The target was a ParB/Sulfiredoxin domain-containing protein from Ackermannviridae, or possibly one domain of it: MSTPILFFRDVLTVINNLQVPAGNLGVTRRNMPQIDEDMIDTFLSALESEKIGYKNDSEYANTLKLTQSEVNKSKVWHIIRNMRRSGRGKGRFPRIFVSRDNYVLDGSHRLVAALNINRRMKMQIVRVDMNAYELINLLKKDPQKFGVRYRSYTDSE

The starting design was a 64-residue minibinder: GDPFEMDENTRAKDRELKALAAKYRRLLNAGPPGRATEARLEREFFAEFDALLDKFARPDDDKN

In silico complex, binder last:
Amino acid sequence: MSTPILFFRDVLTVINNLQVPAGNLGVTRRNMPQIDEDMIDTFLSALESEKIGYKNDSEYANTLKLTQSEVNKSKVWHIIRNMRRSGRGKGRFPRIFVSRDNYVLDGSHRLVAALNINRRMKMQIVRVDMNAYELINLLKKDPQKFGVRYRSYTDSE
Amino acid sequence: GDPFEMDENTRAKDRELKALAAKYRRLLNAGPPGRATEARLEREFFAEFDALLDKFARPDDDKN
């Protein structure tokens, strides 16, 4: 993934002015699926078993839309740090999973970070060929099949 | 409403980050212009930024 080099002044600006884009699908963070890196192959294989297409792609951050209604500000700061490290060759910036209609299923905090740093940032994505609500309901019905997990009350802070 | 979920730990982190940003904006504006000054301030800022994030770190801060 190509991650732009973060400018010192851009980060100073973001700290004072961190924004979440308007509009989301109202799905609480607890109801959003999480796809751990070691479960990606399980997730993709389960999509194939359901005859659901998917594609690796890239997309400008400003064309992606939030699904979840809540964003953890602390996570956004840690992602901004990771963006800088990735741009300097020190880490990875994971792919964002999106629906057919460009709603983020996994990677919401990465999207918020990107939109605040550079709204035209090219995001590496996996686009699943199903609309957001249908996909969310499918995953929640059988999370073990798809290798997804959900936040528990004990994980929440 | 505000879409950011913020507990007291996150609010403290936010306050300290804003103070840090204000400090470095002042240093940038007060010092001599130039690449050497900005490079030094950048190094110092990100060292403090990293330390601040580690000070308030929680187990799942790097995920999602």

The site centred on two helical stretches of the target, one bearing F8, V11, L12 and I15, the other K73, W77, H78, R81 and R84. It offered hydrophobic surface with a largely basic rim, and the binder laid both of its helices against it. The binder's N-terminal loop ran alongside target V71, while its acidic C-terminal tail lay near target K75 and H78. All structures and outcomes here were computed, and none was tested by experiment.

## Variant 1: R58->M

R58->M, in the binder's C-terminal loop, left predicted binding about the same. The arginine had only grazed target N72, S74 and E157, whereas methionine settled against K75 and H78. Further along, the tail traded some hydrogen bonds for others. None of this amounted to a net gain, and the starting design was kept.

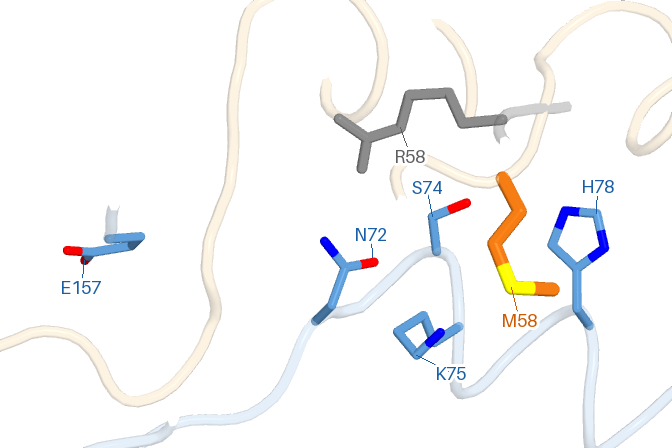
R58->M near target S74, K75 and H78, with the old side chain in gray, the new one in orange and target residues in blue. The close-ups each come from a single predicted structure, whose polar contacts are dashed; the discussion ignores those that don't recur across predictions.

## Variant 2: D14->P

Putting D14->P into helix 1 was predicted to impair binding severely. The aspartate had formed a salt bridge with target K73; proline gave that up and touched W77 instead. The binder shifted, and its P3 and F4 lost contacts with target L18, V20 and V71. Proline lacks a backbone NH and fits poorly within a helix, so distortion may have mattered as much as the missing charge.

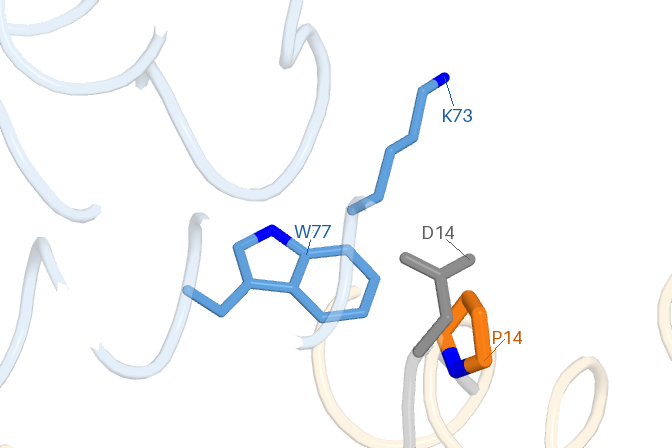
D14->P with target K73 and W77.

## Variant 3: L53->M

L53->M, in helix 2, made no real difference to predicted binding and was not kept. Methionine lay against target W77, H78 and R81 just as leucine had. A flexible, unbranched hydrophobic side chain apparently covered this patch as well as a branched one.

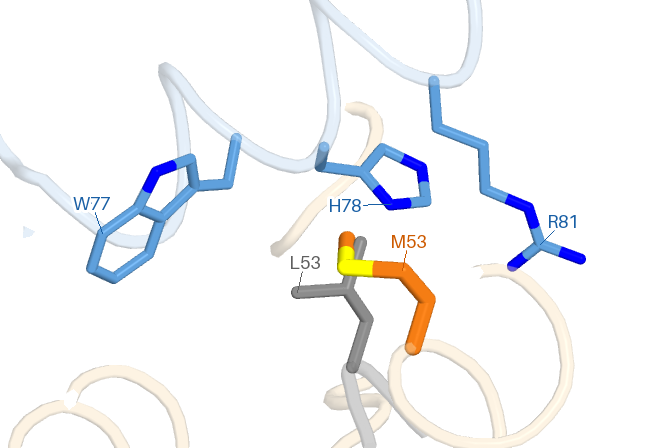
L53->M beside target W77, H78 and R81.

## Variant 4: E42->R

The helix 2 swap E42->R was predicted to impair binding. Arginine kept the glutamate's contact with target F8 and also reached target P4, while binder Y24 and L28 lost touch with F8 and R9, respectively. The swap put a positive charge in the neighbourhood of target R84, and unfavorable electrostatics probably outweighed the extra packing.

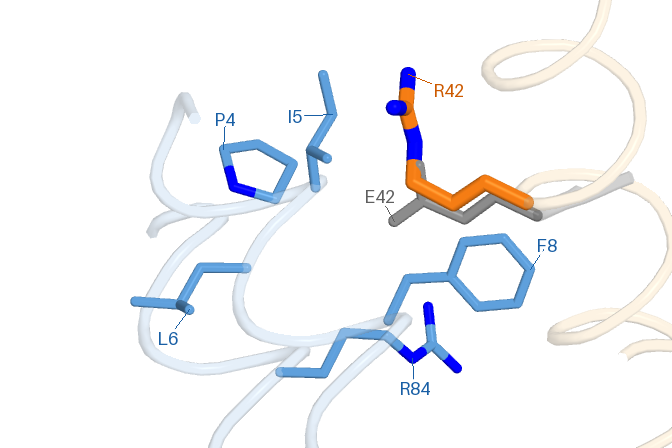
E42->R with target P4, F8 and R84.

## Variant 5: E42->D

E42->D, at the same position, was predicted to improve binding, and this variant became the best design so far. Where glutamate had merely rested on target F8, aspartate touched both F7 and F8, hydrogen-bonded to the F8 backbone and formed salt bridges with R84 and R88. The charge was unchanged, so the likely advantage was geometric: a side chain shorter by one methylene placed the carboxylate within reach of these partners. Binder F46 and F49 also gained contacts with target F7 and V11, but they had done so with arginine too, making them a poorer explanation.

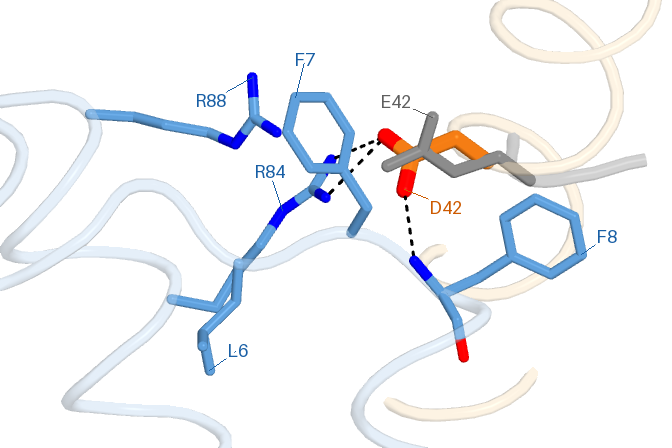
E42->D among target F7, F8, R84 and R88.

## Variant 6: L53->V

With D42 now in place, L53->V had little effect on predicted binding, and leucine stayed. Valine still reached target W77, H78 and R81, and binder F49 picked up a contact with I80. Taken with the methionine result, this suggested that position 53 accepted hydrophobic side chains of quite different lengths.

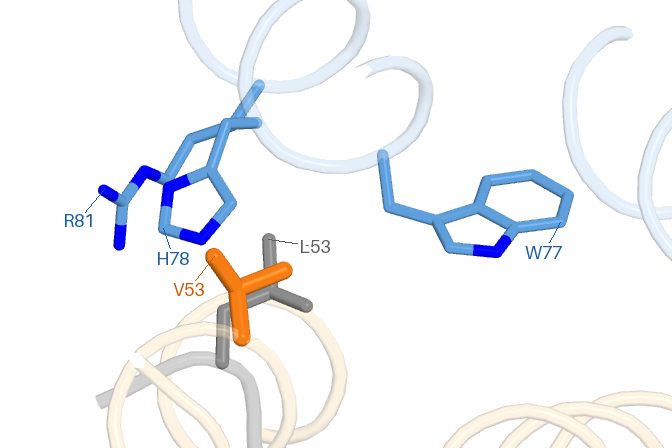
L53->V against target W77, H78 and R81.

## Variant 7: M6->Q

Predicted binding was essentially unchanged by M6->Q in the N-terminal loop, and the swap was dropped. Methionine had leaned on target K73, while glutamine found no lasting partner. That contact seemed dispensable, perhaps because binder F4 and D14 also engaged K73.

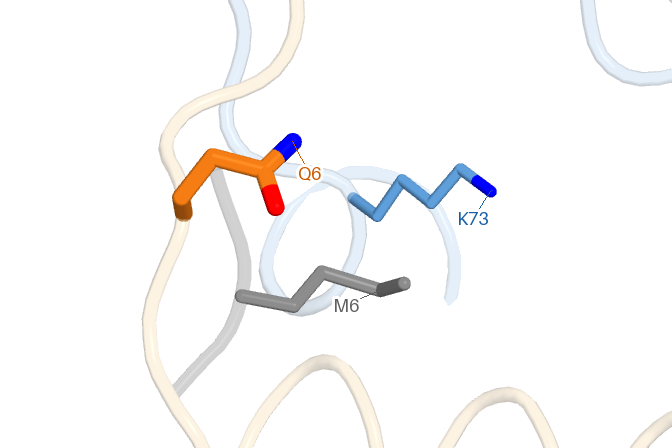
M6->Q near target K73.

## Variant 8: F46->Y

F46->Y, in helix 2, was predicted to impair binding. Phenylalanine had nestled among target F7, F8, V11 and R84. Tyrosine kept the other partners but lost V11, and nearby binder D42 lost its contact with F7. The added hydroxyl gained no hydrogen bond to the target, so it probably nudged the ring out of a snug, mostly nonpolar spot without any compensation.

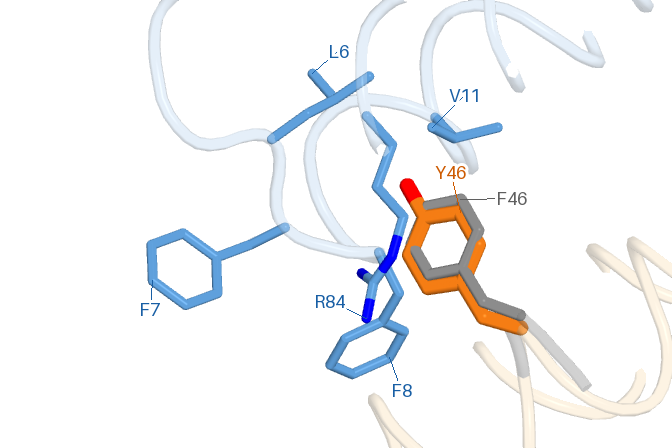
F46->Y among target F7, F8, V11 and R84.

## Variant 9: K13->L

In helix 1, K13->L was predicted to improve binding, making the variant with both D42 and L13 the best design so far. Lysine had hydrogen-bonded to target S74 and H78; leucine simply sat against S74. Elsewhere, binder E5 gained a salt bridge with target R151 and the tail rearranged, with D61 and D62 finding hydrogen bonds to R149 and Q34 while other contacts lapsed.

The local contacts alone did not explain the gain. Plausibly, it helped to remove a positive charge facing a basic surface, and leucine suits a helix and is less costly to shield from water.

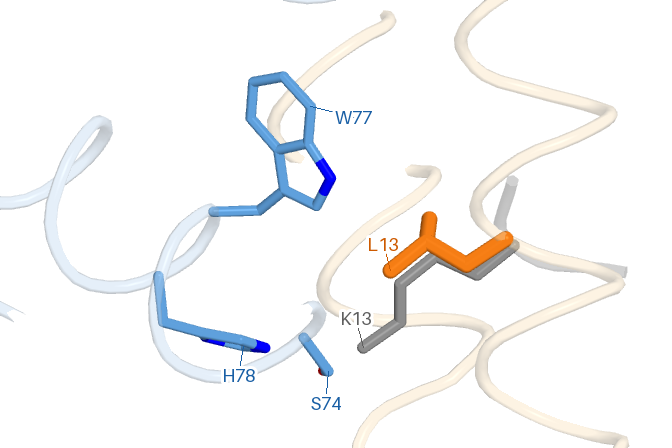
K13->L beside target S74, W77 and H78.

## Variant 10: N64->I

Changing the binder's last residue with N64->I neither improved nor impaired predicted binding appreciably. Asparagine had hydrogen-bonded with target R29 and the backbone of M32 and P33. Isoleucine went somewhere else entirely, against I79, N82 and P94, with its backbone bonded to R110. The tail seemed to have several comparable resting places, and N64 was retained.

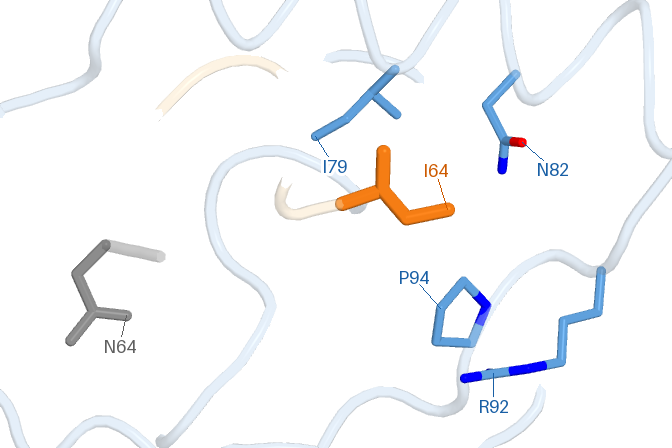
N64->I with target I79, N82 and P94, the old binder superposed on the new pose.

## Variant 11: E38->D

E38->D, in helix 2, was about neutral for predicted binding and was not adopted. Both acids formed a salt bridge with target R9. Unlike at position 42, shortening the side chain brought it no new partners, and the long, flexible arginine could presumably meet either one.

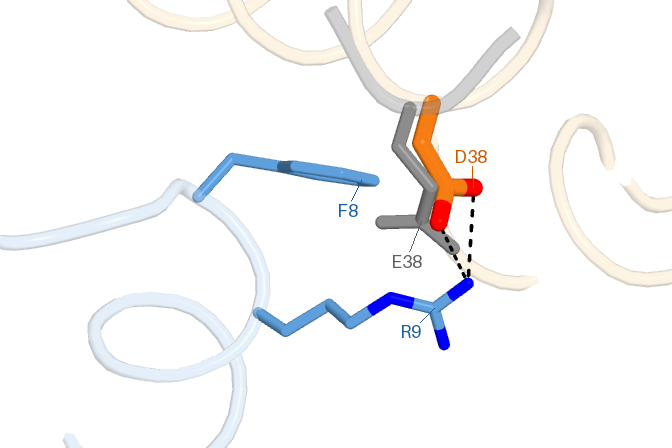
E38->D near target F8 and R9.

## Variant 12: L17->K

L17->K, in helix 1, was predicted to impair binding sharply. Lysine still touched target I15 and W77, as leucine had, but it brought a charge between these hydrophobic side chains, where shedding water would be costly. Binder P3 and F4 also lost contacts with target L18, V20 and V71, as they had with D14->P. The disturbance thus appeared to spread from helix 1 to the N-terminal loop.

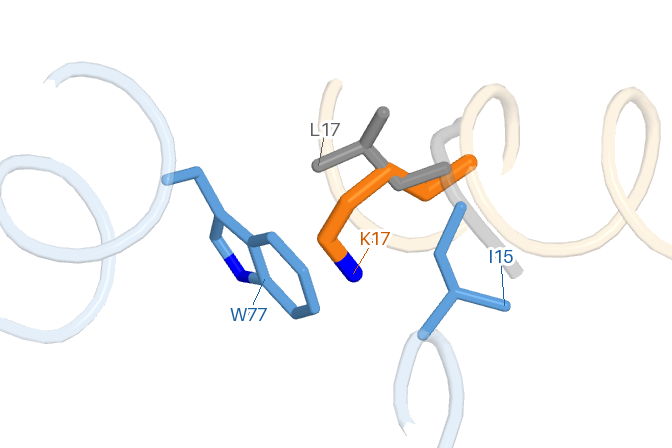
L17->K with target I15 and W77.

## Variant 13: N64->R

Back at the C-terminus, N64->R left predicted binding roughly where it was and was set aside. Arginine abandoned the asparagine's site for salt bridges with target E37 and D106 and hydrogen bonds to the backbone of I35 and R95, though it also came near the positive R110. Binder D61 and D62 lost hydrogen bonds as the tail moved. Even this rich set of contacts brought no advantage, perhaps because a mobile chain end pays in entropy for being pinned down.

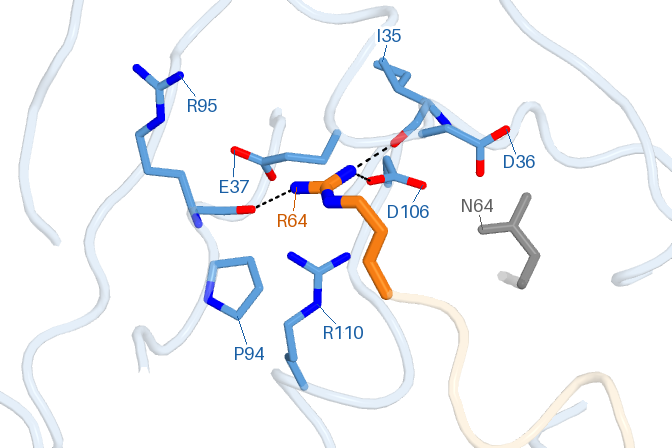
N64->R with target I35, E37, R95, D106 and R110, the old binder superposed on the new pose.

## Variant 14: D42->F

D42->F, in helix 2, was predicted to impair binding. Phenylalanine retained contact with target F8 but lost F7, the backbone hydrogen bond and the salt bridges to R84 and R88. Binder F46 also parted from F7. Despite the aromatic neighbours, the results at position 42 pointed to a need for a short acid, which a longer acid, a base and a ring had all failed to match.

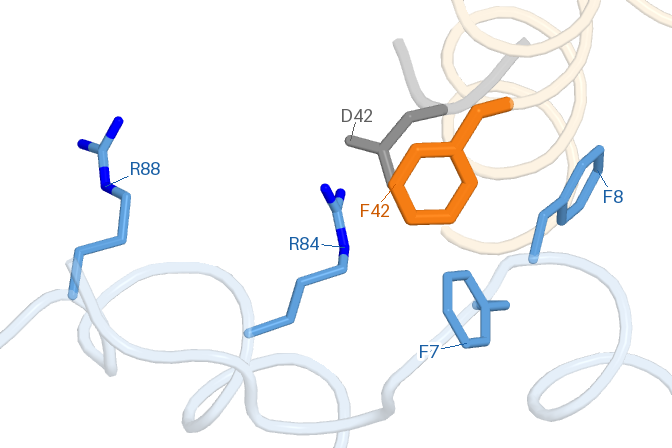
D42->F among target F7, F8, R84 and R88.

## Variant 15: E5->P

In the N-terminal loop, E5->P produced no clear change in predicted binding, so glutamate remained. It had formed salt bridges with target R29 and R151 and a main-chain hydrogen bond with V71, whereas proline only rested against E70. The contacts did not explain why giving up so much cost so little. A loop can, however, accommodate proline more readily than a helix can.

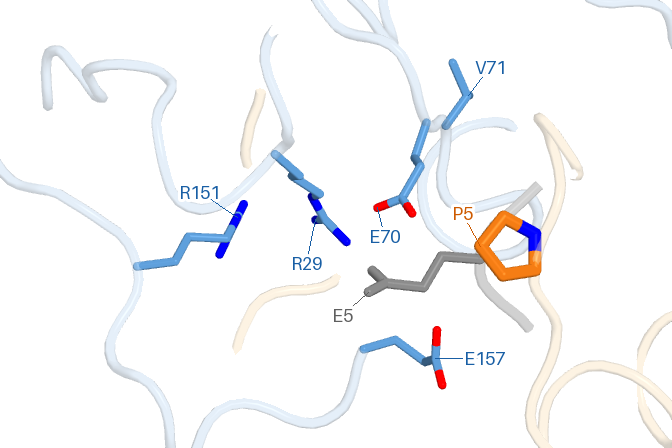
E5->P near target R29, E70, V71 and R151.

## Variant 16: E38->Q

Removing a helix 2 charge with E38->Q had no notable effect on predicted binding, and the swap was not carried forward. The salt bridge to target R9 disappeared, leaving glutamine only brushing F8 and R9. Binder D42 also lost its bridge to R84, though not the one to R88. The pairing with R9 seemed to be worth little, as is common for ion pairs at the edge of an interface.

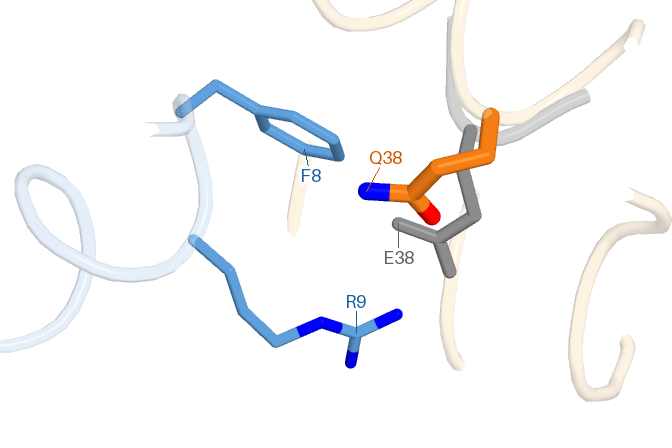
E38->Q near target F8 and R9.

## Variant 17: L17->M

With L17->M in helix 1, predicted binding held about level, and leucine was kept. Methionine preserved the contacts with target I15 and W77, and binder L13 now touched W77 too. Since methionine is long and flexible like lysine, its tolerance suggested that charge, more than shape, had been lysine's problem.

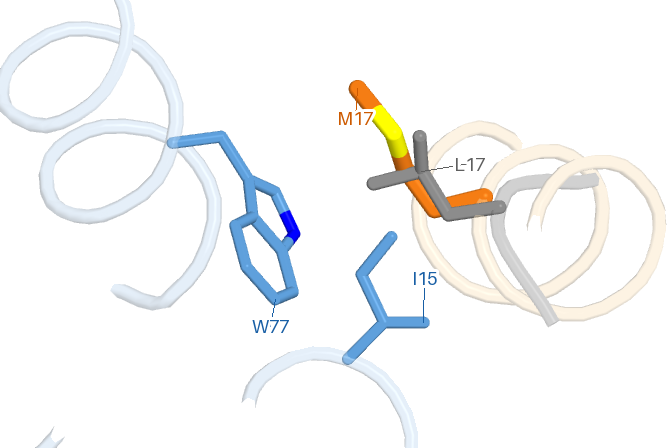
L17->M with target I15 and W77.

## Variant 18: L17->V

L17->V also made little difference to predicted binding and was not adopted. The smaller valine still reached target I15 and W77, while binder L13 and F49 gained contacts with W77 and I80, respectively. Position 17 appeared to need nonpolar character without being particular about size.

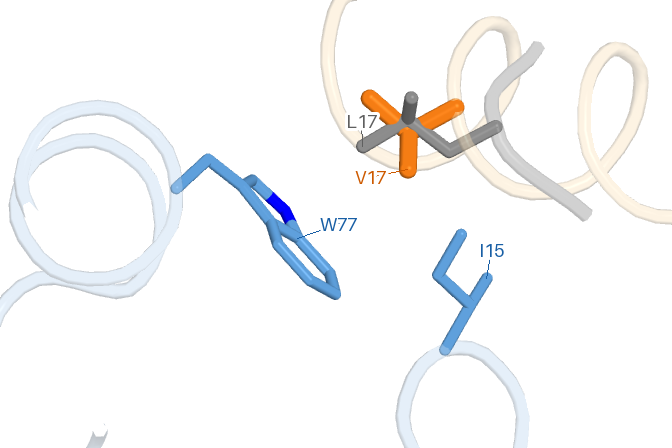
L17->V with target I15 and W77.

## The best design and what the target favored

The best design overall was variant 9, carrying K13->L + E42->D: GDPFEMDENTRALDRELKALAAKYRRLLNAGPPGRATEARLDREFFAEFDALLDKFARPDDDKN

It was predicted to bind far better than the starting design, and its interface was modelled with confidence.

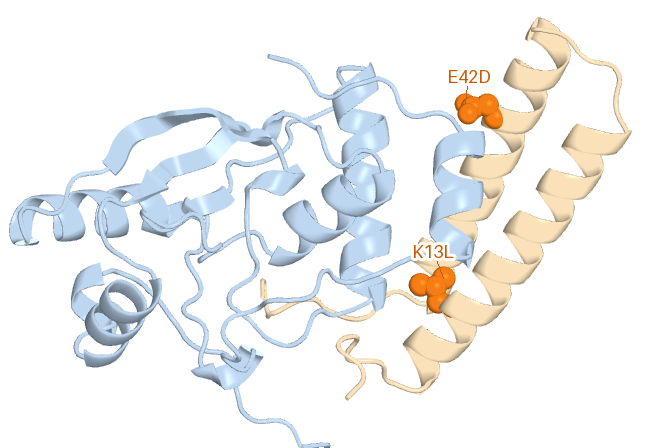
The final complex, with the target in pale blue, the binder in pale orange and the side chains changed from the start as orange spheres.

The predictions favored a hydrophobic face on the binder. F45 and F46 covered the target's patch around F8 and V11, while L17, F49 and L53 lay against W77. Leucine, methionine and valine all served at positions 17 and 53, but position 46 preferred phenylalanine to tyrosine. Binder P3 and F4 held the surface around target V20 and V71; they were never swapped, but lost contacts there in both of the most damaging variants.

At the basic rim, the predictions favored a short acid at binder position 42, able to reach the target's F8 backbone and nearby arginines, and leucine over lysine at position 13. Binder positions 5, 6, 38, 58 and 64 tolerated the swaps tried, even when contacts came and went. The choices to avoid, by these predictions, were a positive charge at 17 or 42, an aromatic ring at 42, a hydroxyl on the ring at 46, and proline in place of D14 within helix 1.